A tryptophan in a surface loop was the most distinctive residue of the site studied on the target, a SUMF1/EgtB/PvdO family nonheme iron enzyme from Lysobacter. The binder was a nanobody (VHH). All structures and outcomes described here were predicted by computation, and none was measured.

Target sequence: APAASVAVSFNPRPVSRGEYARFASASARAPALCRERVSLLRVLSPKDWKEPGFGQTESEPVVCVSIADAEAYAQWYSQQTGRRYRLPTAEEAQRMPLNGGRSLSMWSADCGRNCQQRQVGGNSWRSAQAQRPLSAGRGYDDVGFRLVRER

Starting nanobody: QVQLQQSGGGLVQAGGSLRLSCAASGRTSSRYATGWFRQAPGKEREFVGGIYLKSGKTTYADSVRGRFTISRDDAKATVYLQMNSLKPEDTAVYYCATTTTEVTSFSGYAFDIWGQGTQVTVSS

Predicted complex (target, then binder):
Amino acid sequence: APAASVAVSFNPRPVSRGEYARFASASARAPALCRERVSLLRVLSPKDWKEPGFGQTESEPVVCVSIADAEAYAQWYSQQTGRRYRLPTAEEAQRMPLNGGRSLSMWSADCGRNCQQRQVGGNSWRSAQAQRPLSAGRGYDDVGFRLVRER
Amino acid sequence: QVQLQQSGGGLVQAGGSLRLSCAASGRTSSRYATGWFRQAPGKEREFVGGIYLKSGKTTYADSVRGRFTISRDDAKATVYLQMNSLKPEDTAVYYCATTTTEVTSFSGYAFDIWGQGTQVTVSS
């Protein structure tokens, strides 16, 4: 087995829509397209984290963000707090209690077959699959993210 | 706090019928809506049908309209899915889900409490 990873502390709550909005505004970050497949309807009315296709309050987890968006948030949040944050690995996520609602999958740091796909873990309202690879270049309306803090 | 326990399901011949049950426990009076969803192998979960618990209004996906019926027994805090004229393409794991917050649609995102799932297999 590989050597043990750096010890981490975890935040069981996913990053909220409001928290992400502050980052997106501060960095002027353009939203990623949501879902992996393009359709004619999506070209005319594209979904993104601001309009994921359903209403959200500011305290609900942000969805429709790509893995790159989540990693950029972690980097920005690390700068804001002076602490080192990142996305968890799939192994770390297995040890972390989720927010109690199992309606969303969460991005992990792990690549799938290659880093064009990244792993998401946990059941979501779209899938009961405990782990699955998704394309790295898009957001998904059933995928959020949470952070770990390196100690 | 609401918990859901599913029962029913199993193997049935095409054209047959099954009834699934979704029994709620805990703070059952706080439920707003209950939905049924299904996931076939290799597919995403899809909406099947749902009920708004105050009004009793139901809605159904086109693929099951006229064949599936949702009912409830308020004394038992249980919602039922009656499935008639079953087809092999109805084969899936069926899930019930409920929400305690007001919703205007049966988007799966709106549902934060899910049952454990019940296998339904329809043979030809």
């Amino acid at each position: 087995a590989p050597a043990a990873s750096v010890a981490v502390s975890f935040n069981p709550r996913p990053v909220s829509r409001g928290e992400y909005a502050r980052f997106a505004s501060a960095s002027a970050r353009a939203p990623a397209l949501c879902r992996e497949r393009v359709s004619l309807l999506r070209v005319l009315s594209p979904k993104d984290w601001k309009e994921p296709g359903f209403g959200q309050t500011e305290s609900e987890p942000v969805v429709c963000v790509s893995i790159a968006d989540a990693e950029a948030y972690a980097q920005w949040y690390s700068q804001q707090t002076g602490r080192r944050y990142r996305l968890p690995t799939a192994e770390e996520a297995q040890r972390m209690p989720l927010n109690g609602g199992r309606s969303l999958s969460m991005w992990s740091a792990d690549c799938g077959r290659n880093c064009q796909q990244r792993q998401v873990g946990g059941n979501s309202w779209r899938s009961a699959q405990a782990q699955r690879p998704l394309s790295a270049g898009r957001g998904y309306d059933d995928v959020g993210f949470r952070l770990v803090r390196e100690r | 706090q609401v918990q859901l326990q599913q029962s029913g399901g199993g193997l049935v011949q095409a054209g047959g019928s099954l009834r699934l049950s979704c029994a709620a426990s805990g703070r059952t009076s706080s439920r707003y809506a209950t939905g049924w969803f299904r996931q076939a192998p290799g597919k995403e979960r899809e909406f099947v049908g749902g009920i708004y618990l105050k009004s009793g209004k139901t809605t159904y996906a086109d693929s099951v309209r006229g064949r599936f019926t949702i009912s409830r027994d308020d004394a038992k805090a249980t919602v039922y899915l009656q499935m008639n004229s079953l087809k092999p393409e109805d084969t899936a794991v069926y899930y019930c889900a409920t929400t305690t917050t007001e919703v205007t649609s049966f988007s799966g995102y709106a549902f934060d409490i899910w049952g454990q799932g019940t296998q339904v297999t329809v043979s030809s």

Residues were numbered sequentially along each chain, not by an antibody scheme. In the starting model, Tyr109 in the binder's CDR3 loop lay against target Phe54, Gln56, Leu104 and Trp125 and hydrogen-bonded to target Gln56 and Glu60. From the binder's framework, Trp114 rested on target Trp125, Glu44 formed salt bridges with target Arg35 and Arg126, and Gln39 and Arg45 bonded to the target backbone between Ser124 and Ala128. Each trial made swaps in the parent sequence, the best binder up to that point, and was compared with it.

In trial 1, p.Ser107Asn/p.Tyr109Arg gave a poorer predicted binder. Binder Ser107 had only grazed target Phe54, whereas Tyr109 had supplied both an aromatic face and a hydrogen-bonding hydroxyl. Arginine probably could not reproduce that combination, although the variant had no reliable pose in which to check this.

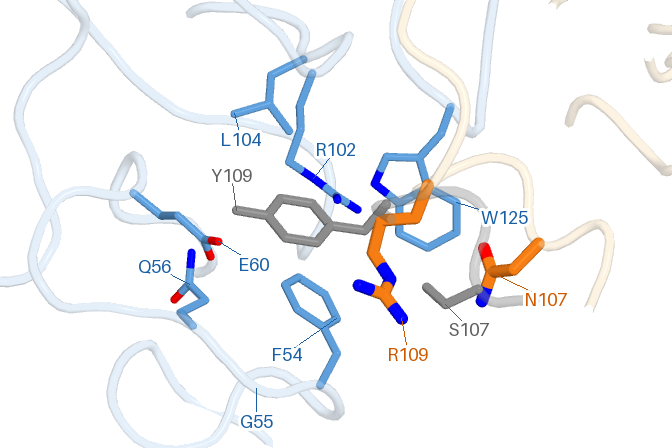
Binder p.Ser107Asn/p.Tyr109Arg near target Phe54, Gln56 and Glu60, with old side chains in gray, new ones in orange and target residues in blue. In every panel, a dashed line is a polar contact in that particular model; the description keeps to bonds found in a majority of the models.

Trial 2, p.Gly108Ala/p.Tyr109Phe, made the modelled interaction much weaker. Phenylalanine kept the ring but lacked the hydroxyl for target Gln56 and Glu60, and alanine added a methyl group near target Trp125. The new contacts could not be assigned with confidence.

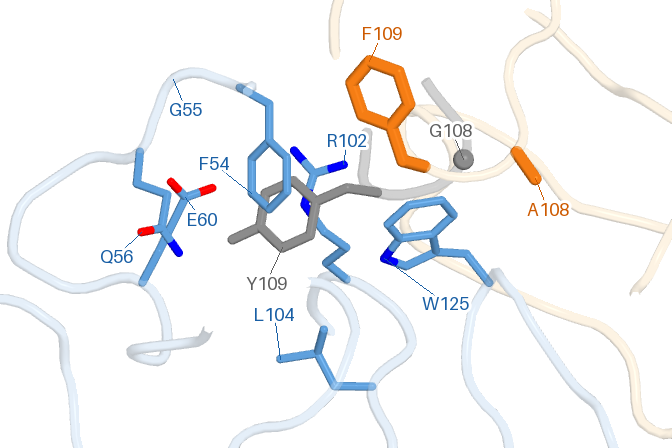
Binder p.Gly108Ala/p.Tyr109Phe beside target Gln56, Glu60 and Trp125.

The swaps in trial 3, p.Gly108Leu/p.Tyr109Ser, were expected to hurt badly. No dependable pose emerged. Serine offered a hydroxyl, but was presumably too short to reach the tyrosine's polar partners or cover target Phe54 and Leu104.

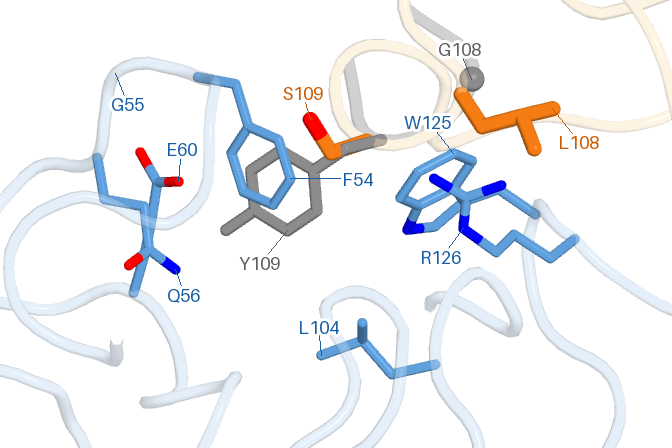
Binder p.Gly108Leu/p.Tyr109Ser, overlaid on the parent's pose, with target Phe54, Leu104 and Trp125.

Trial 4 introduced p.Gly108Glu/p.Tyr109Val and yielded a far poorer predicted binder, whose placement was uncertain. Valine retained some hydrophobic character but neither ring nor hydroxyl, while glutamate brought a charge to a position bordering target Trp125. Either could have contributed.

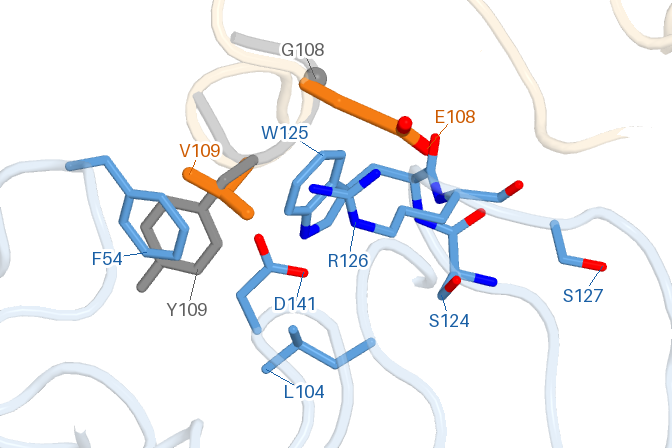
Binder p.Gly108Glu/p.Tyr109Val, overlaid on the parent's pose, with target Phe54, Trp125 and Arg126.

With p.Gly108Tyr/p.Tyr109Phe in trial 5, the modelled interaction weakened sharply. The complex was poorly defined, and a tyrosine one position earlier in the loop apparently did not compensate for the hydroxyl removed from binder residue 109.

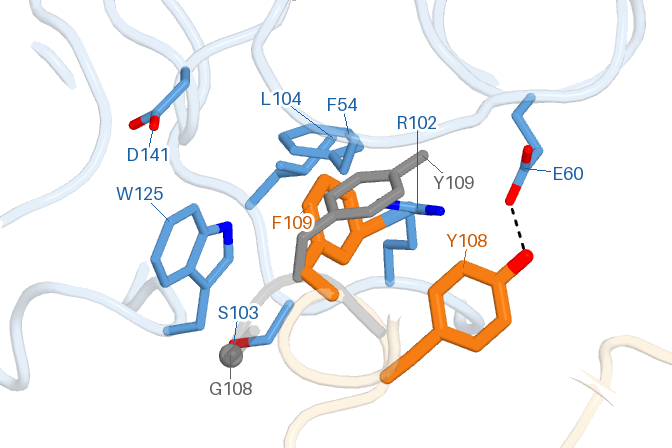
Binder p.Gly108Tyr/p.Tyr109Phe among target Phe54, Glu60, Leu104 and Trp125.

In trial 6, p.Ser107Val/p.Tyr109Phe was predicted to be very harmful, and it left no trustworthy pose. Binder Gly108 was untouched this time, which pointed to the missing tyrosine hydroxyl as a shared liability, though valine's part could not be separated.

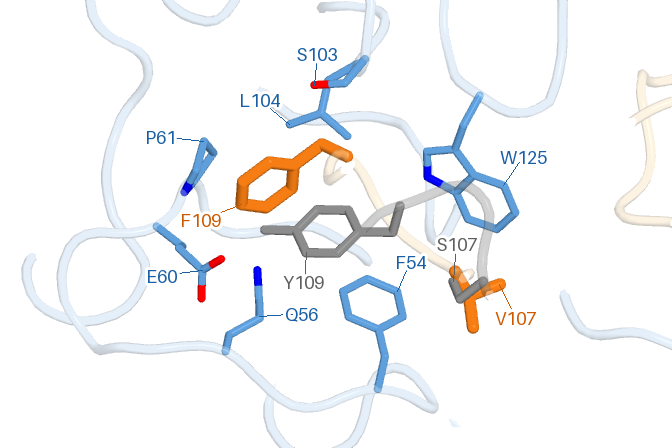
Binder p.Ser107Val/p.Tyr109Phe near target Phe54, Gln56 and Glu60.

Trial 7, p.Gly108Glu/p.Asp112Ser, produced a much poorer predicted binder. The original residues had only brushed target Trp125 and Gly101, respectively, so their contacts did not explain the size of the loss. Even with binder Tyr109 intact, the variant could not be placed reliably.

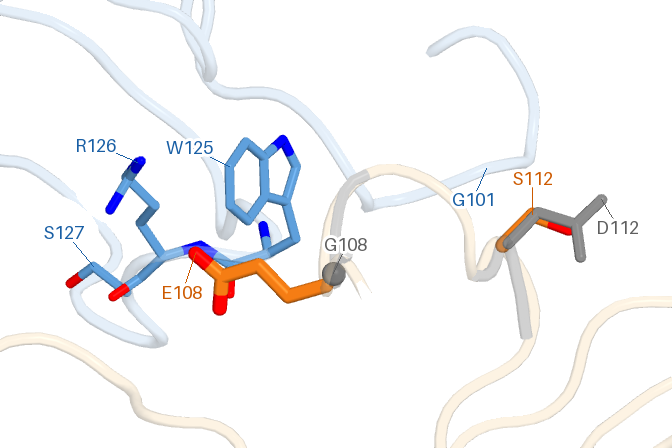
Binder p.Gly108Glu/p.Asp112Ser, overlaid on the parent's pose, with target Gly101 and Trp125.

The pair in trial 8, p.Gly108Tyr/p.Phe111Met, was expected to hurt greatly. Binder Phe111 had made marginal contact with target Ser103, and the new arrangement was unresolved. Added bulk near target Trp125, or the loss of a ring supporting CDR3, may have disturbed the loop.

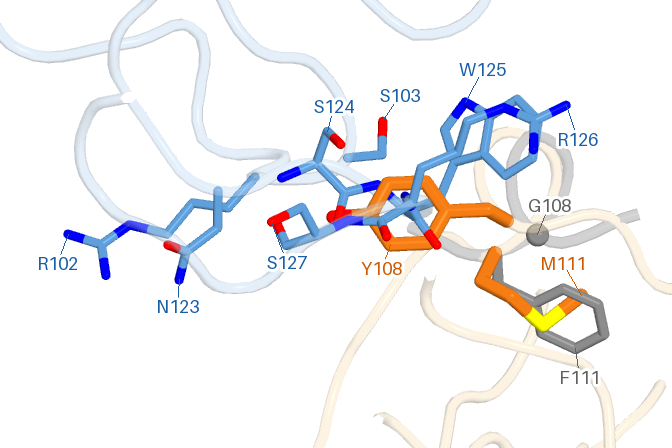
Binder p.Gly108Tyr/p.Phe111Met, overlaid on the parent's pose, with target Ser103 and Trp125.

In trial 9, p.Tyr109Arg/p.Phe111Trp weakened the modelled interaction. No clear pose was obtained, but a larger ring at binder position 111 seemingly could not make up for the tyrosine's packing and hydrogen bonds.

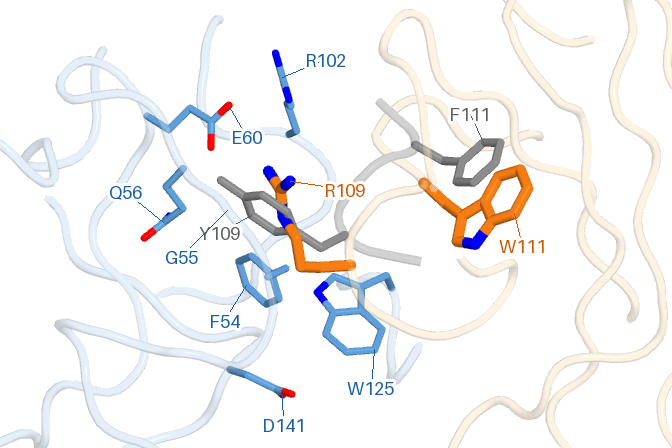
Binder p.Tyr109Arg/p.Phe111Trp near target Phe54, Glu60, Arg102 and Trp125.

Trial 10, p.Glu102Val/p.Gly108Pro, gave a better predicted binder, which became the parent sequence. Where glycine had skimmed target Trp125, proline packed against both that residue and target Phe54. The pose shifted: binder Phe37 met target Trp125, and binder Ser105 and Ser107 bonded to the backbone of target Gly55. Binder Gln39 and Arg45 lost their bonds to target Ala128 and Ser124, respectively, and binder Tyr109 stopped packing against target Gln56.

Proline plausibly stiffened the loop while presenting a compact, nonpolar ring to the aromatic side chains. Binder residue 102 had no consistent target contact before or after, but an indirect contribution could not be excluded.

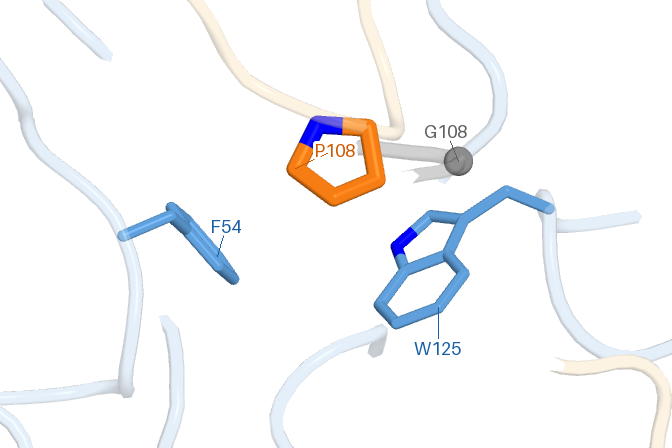
Binder p.Gly108Pro with target Phe54 and Trp125.

In trial 11, p.Phe106Tyr/p.Tyr109Trp was predicted to be strongly harmful. In the new parent sequence, Tyr109 sat among target Phe54, Pro61, Arg102, Ser103 and Leu104, still bonded to target Gln56 and Glu60, and paired backbone to backbone with target Ser103. Binder Phe106 lay at the fringe of target Phe54 and Gly55. The variant's pose was uncertain, but tryptophan may have fitted the tyrosine's space and polar partners poorly.

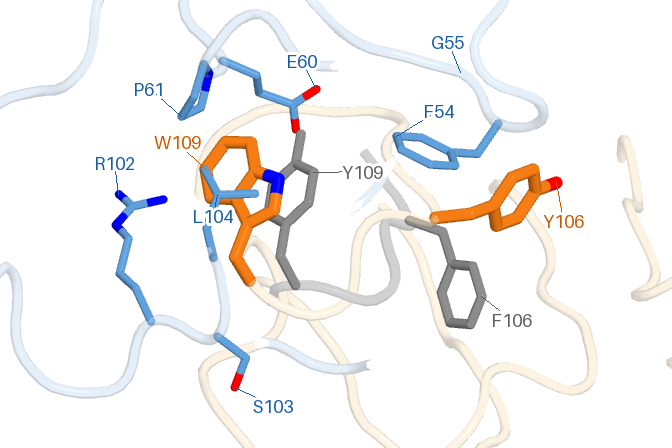
Binder p.Phe106Tyr/p.Tyr109Trp beside target Phe54, Gly55, Pro61 and Leu104.

With p.Phe106Leu/p.Ser107Pro in trial 12, the modelled interaction got stronger, and both swaps were carried forward. Binder Pro107 kept the serine's packing against target Phe54 but gave up its hydrogen bonds to target Gly55 and Glu60. Binder Leu106 made no persistent contact, and binder Arg45 regained its bond to the backbone of target Ser124. Consecutive prolines may have fixed the loop's shape well enough to outweigh the lost bonds, although neither swap was tested alone.

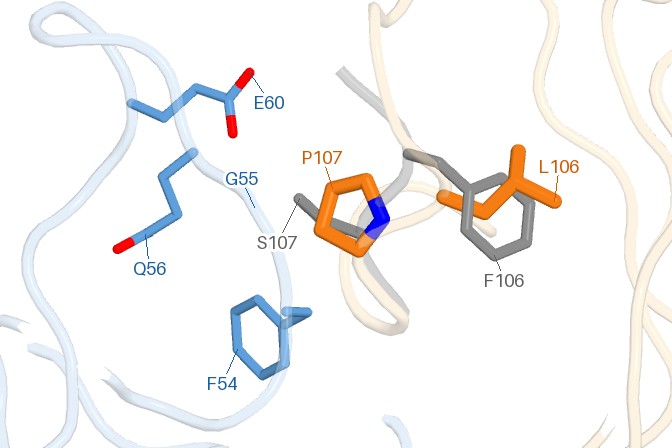
Binder p.Phe106Leu/p.Ser107Pro near target Phe54, Gly55 and Glu60.

Trial 13, p.Tyr109Phe/p.Asp112Glu, resulted in a far poorer predicted binder with no settled pose. Both swaps were chemically conservative, yet one removed the hydroxyl serving target Gln56 and Glu60, and the other lengthened a side chain that had rested against target Gly101.

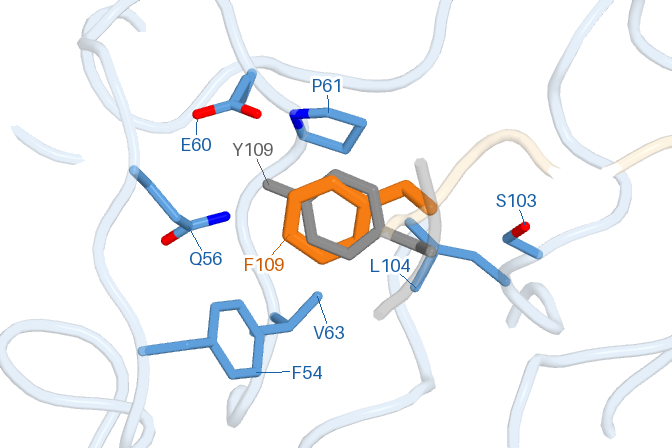
Binder p.Tyr109Phe among target Phe54, Gln56, Glu60 and Pro61.

The swaps of trial 14, p.Tyr109Arg/p.Asp112Asn, were expected to hurt severely. Arginine lay against target Phe54 and Trp125 without the tyrosine's hydrogen bonds, and asparagine only grazed target Gly101 through Ser103. The nanobody moved, gaining bonds from its Gln39 to target Ser127 and Ala128 and a salt bridge from its Glu44 to target Arg37, while its Phe37 and Arg45 lost their hold on target Trp125. New peripheral contacts apparently did not repay the central losses.

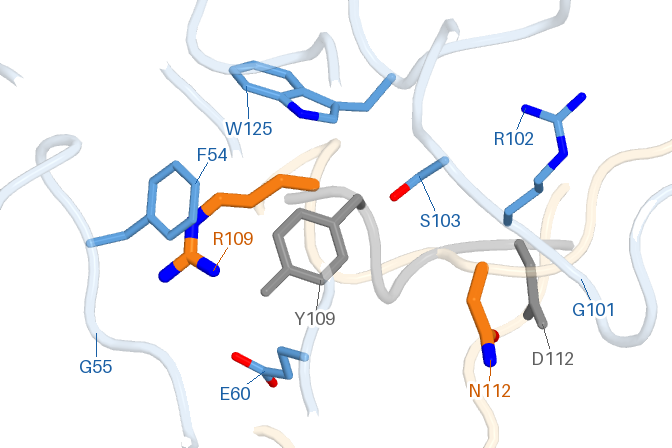
Binder p.Tyr109Arg/p.Asp112Asn with target Phe54, Gly101, Ser103 and Trp125.

In trial 15, p.Pro107Val/p.Tyr109Phe left the modelled interaction much weaker. Binder Val107 contacted target Phe54, Gln56 and Glu60, while binder Phe109 packed broadly, reaching target Val63 and Trp125, and kept the backbone bond to target Ser103. Binder Ser105 gained a bond to target Glu60, and binder Arg45 lost its packing on target Trp125. Ample nonpolar contact thus seemed unable to replace the tyrosine's bonds to target Gln56 and Glu60, the proline's rigidity, or both.

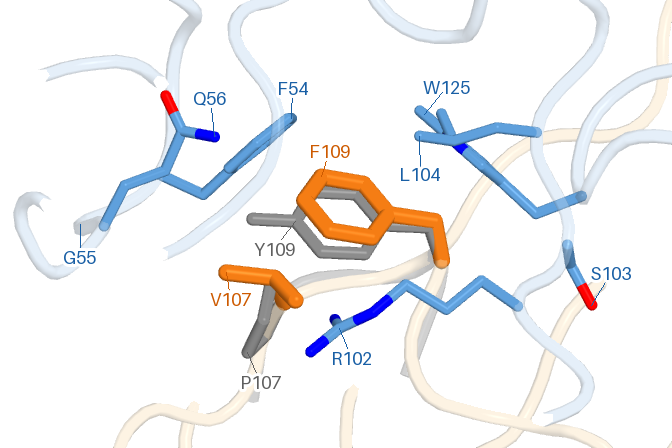
Binder p.Pro107Val/p.Tyr109Phe near target Phe54, Gln56, Ser103 and Trp125.

Trial 16, p.Pro107His/p.Tyr109Ser, was predicted to be highly harmful. It replaced rings that had both leaned on target Phe54 and probably loosened the loop, though the resulting contacts were too uncertain to interpret.

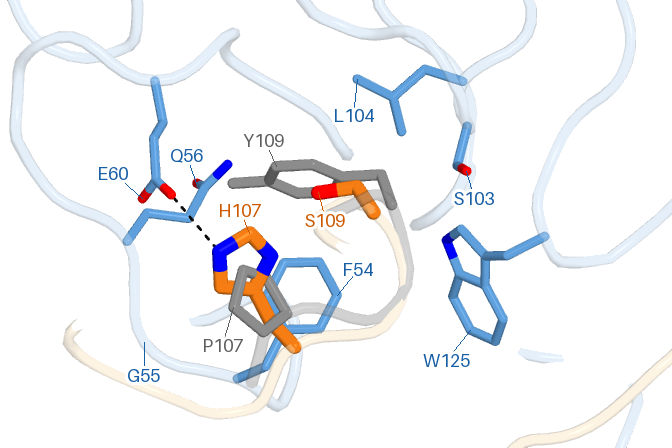
Binder p.Pro107His/p.Tyr109Ser beside target Phe54, Gln56 and Glu60.

In trial 17, p.Arg31Ile/p.Asp112Ala was expected to help, and the variant became the parent sequence. Binder residue 31, in CDR1, had no stable target contact in either form. Aspartate had packed against target Gly101, whereas alanine only lightly touched target Gly101 and Ser103. These contacts did not explain the gain.

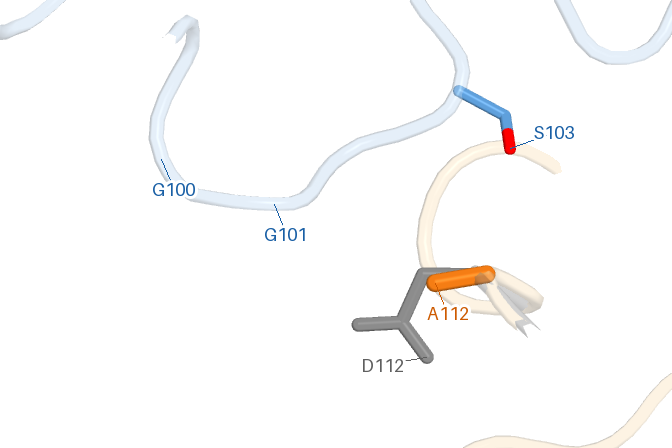
Binder p.Asp112Ala with target Gly100, Gly101 and Ser103.

Trial 18, p.Phe111Leu/p.Ala112Leu, gave a much poorer predicted binder that could not be positioned with confidence. Binder Phe111 had bonded to target Ser103 through its backbone, which leucine could also do in principle. Altered loop packing or crowding near target Gly101 was therefore a possible cause.

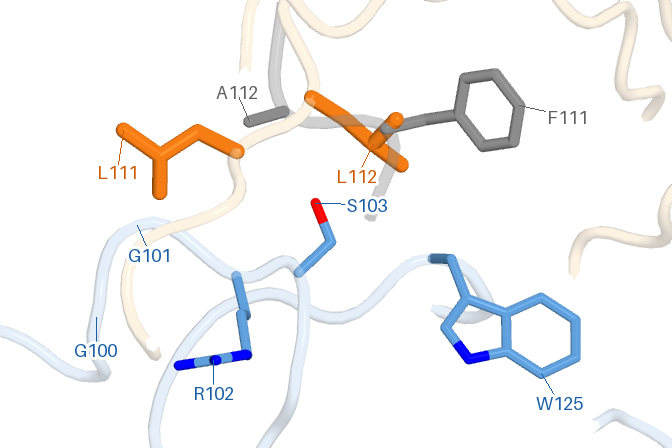
Binder p.Phe111Leu/p.Ala112Leu, overlaid on the parent's pose, with target Gly101, Arg102 and Ser103.

The best design overall came from trial 17 and carried p.Arg31Ile/p.Glu102Val/p.Phe106Leu/p.Ser107Pro/p.Gly108Pro/p.Asp112Ala. It was a far better predicted binder than the starting nanobody, with a confidently modelled interface.

Final nanobody: QVQLQQSGGGLVQAGGSLRLSCAASGRTSSIYATGWFRQAPGKEREFVGGIYLKSGKTTYADSVRGRFTISRDDAKATVYLQMNSLKPEDTAVYYCATTTTVVTSLPPYAFAIWGQGTQVTVSS

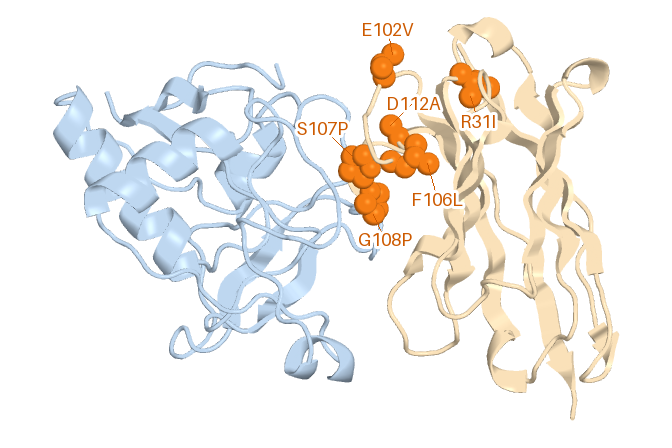
The whole final complex, with the target in pale blue, the binder in pale orange and the side chains that differ from the start as orange spheres.

Taken together, the predictions favored a binder that covered target Phe54 and Trp125 while hydrogen-bonding to the surrounding loops. Binder position 109 called for tyrosine, with its ring against target Phe54, Pro61, Arg102 and Leu104, its hydroxyl at target Gln56 and Glu60, and its backbone paired with target Ser103. Compact, rigid prolines suited binder positions 107 and 108, flanked by bonds from binder Ser105 to target Gly55 and from the backbone of binder Phe111 to target Ser103. The framework, which was never varied, supplied aromatic Phe37 and Trp114 against target Trp125, acidic Glu44 against target Arg126, and Arg45 along the backbone of target Ser124 through Arg126.

The predictions disfavored every variant that replaced binder Tyr109, even with phenylalanine, or binder Phe111. They also disfavored those with alanine, leucine, glutamate or tyrosine at binder position 108, and alanine was the only replacement at binder position 112 to appear in an improved design. Because all swaps came in pairs, these preferences remained inferences, with retention of Tyr109 the best supported.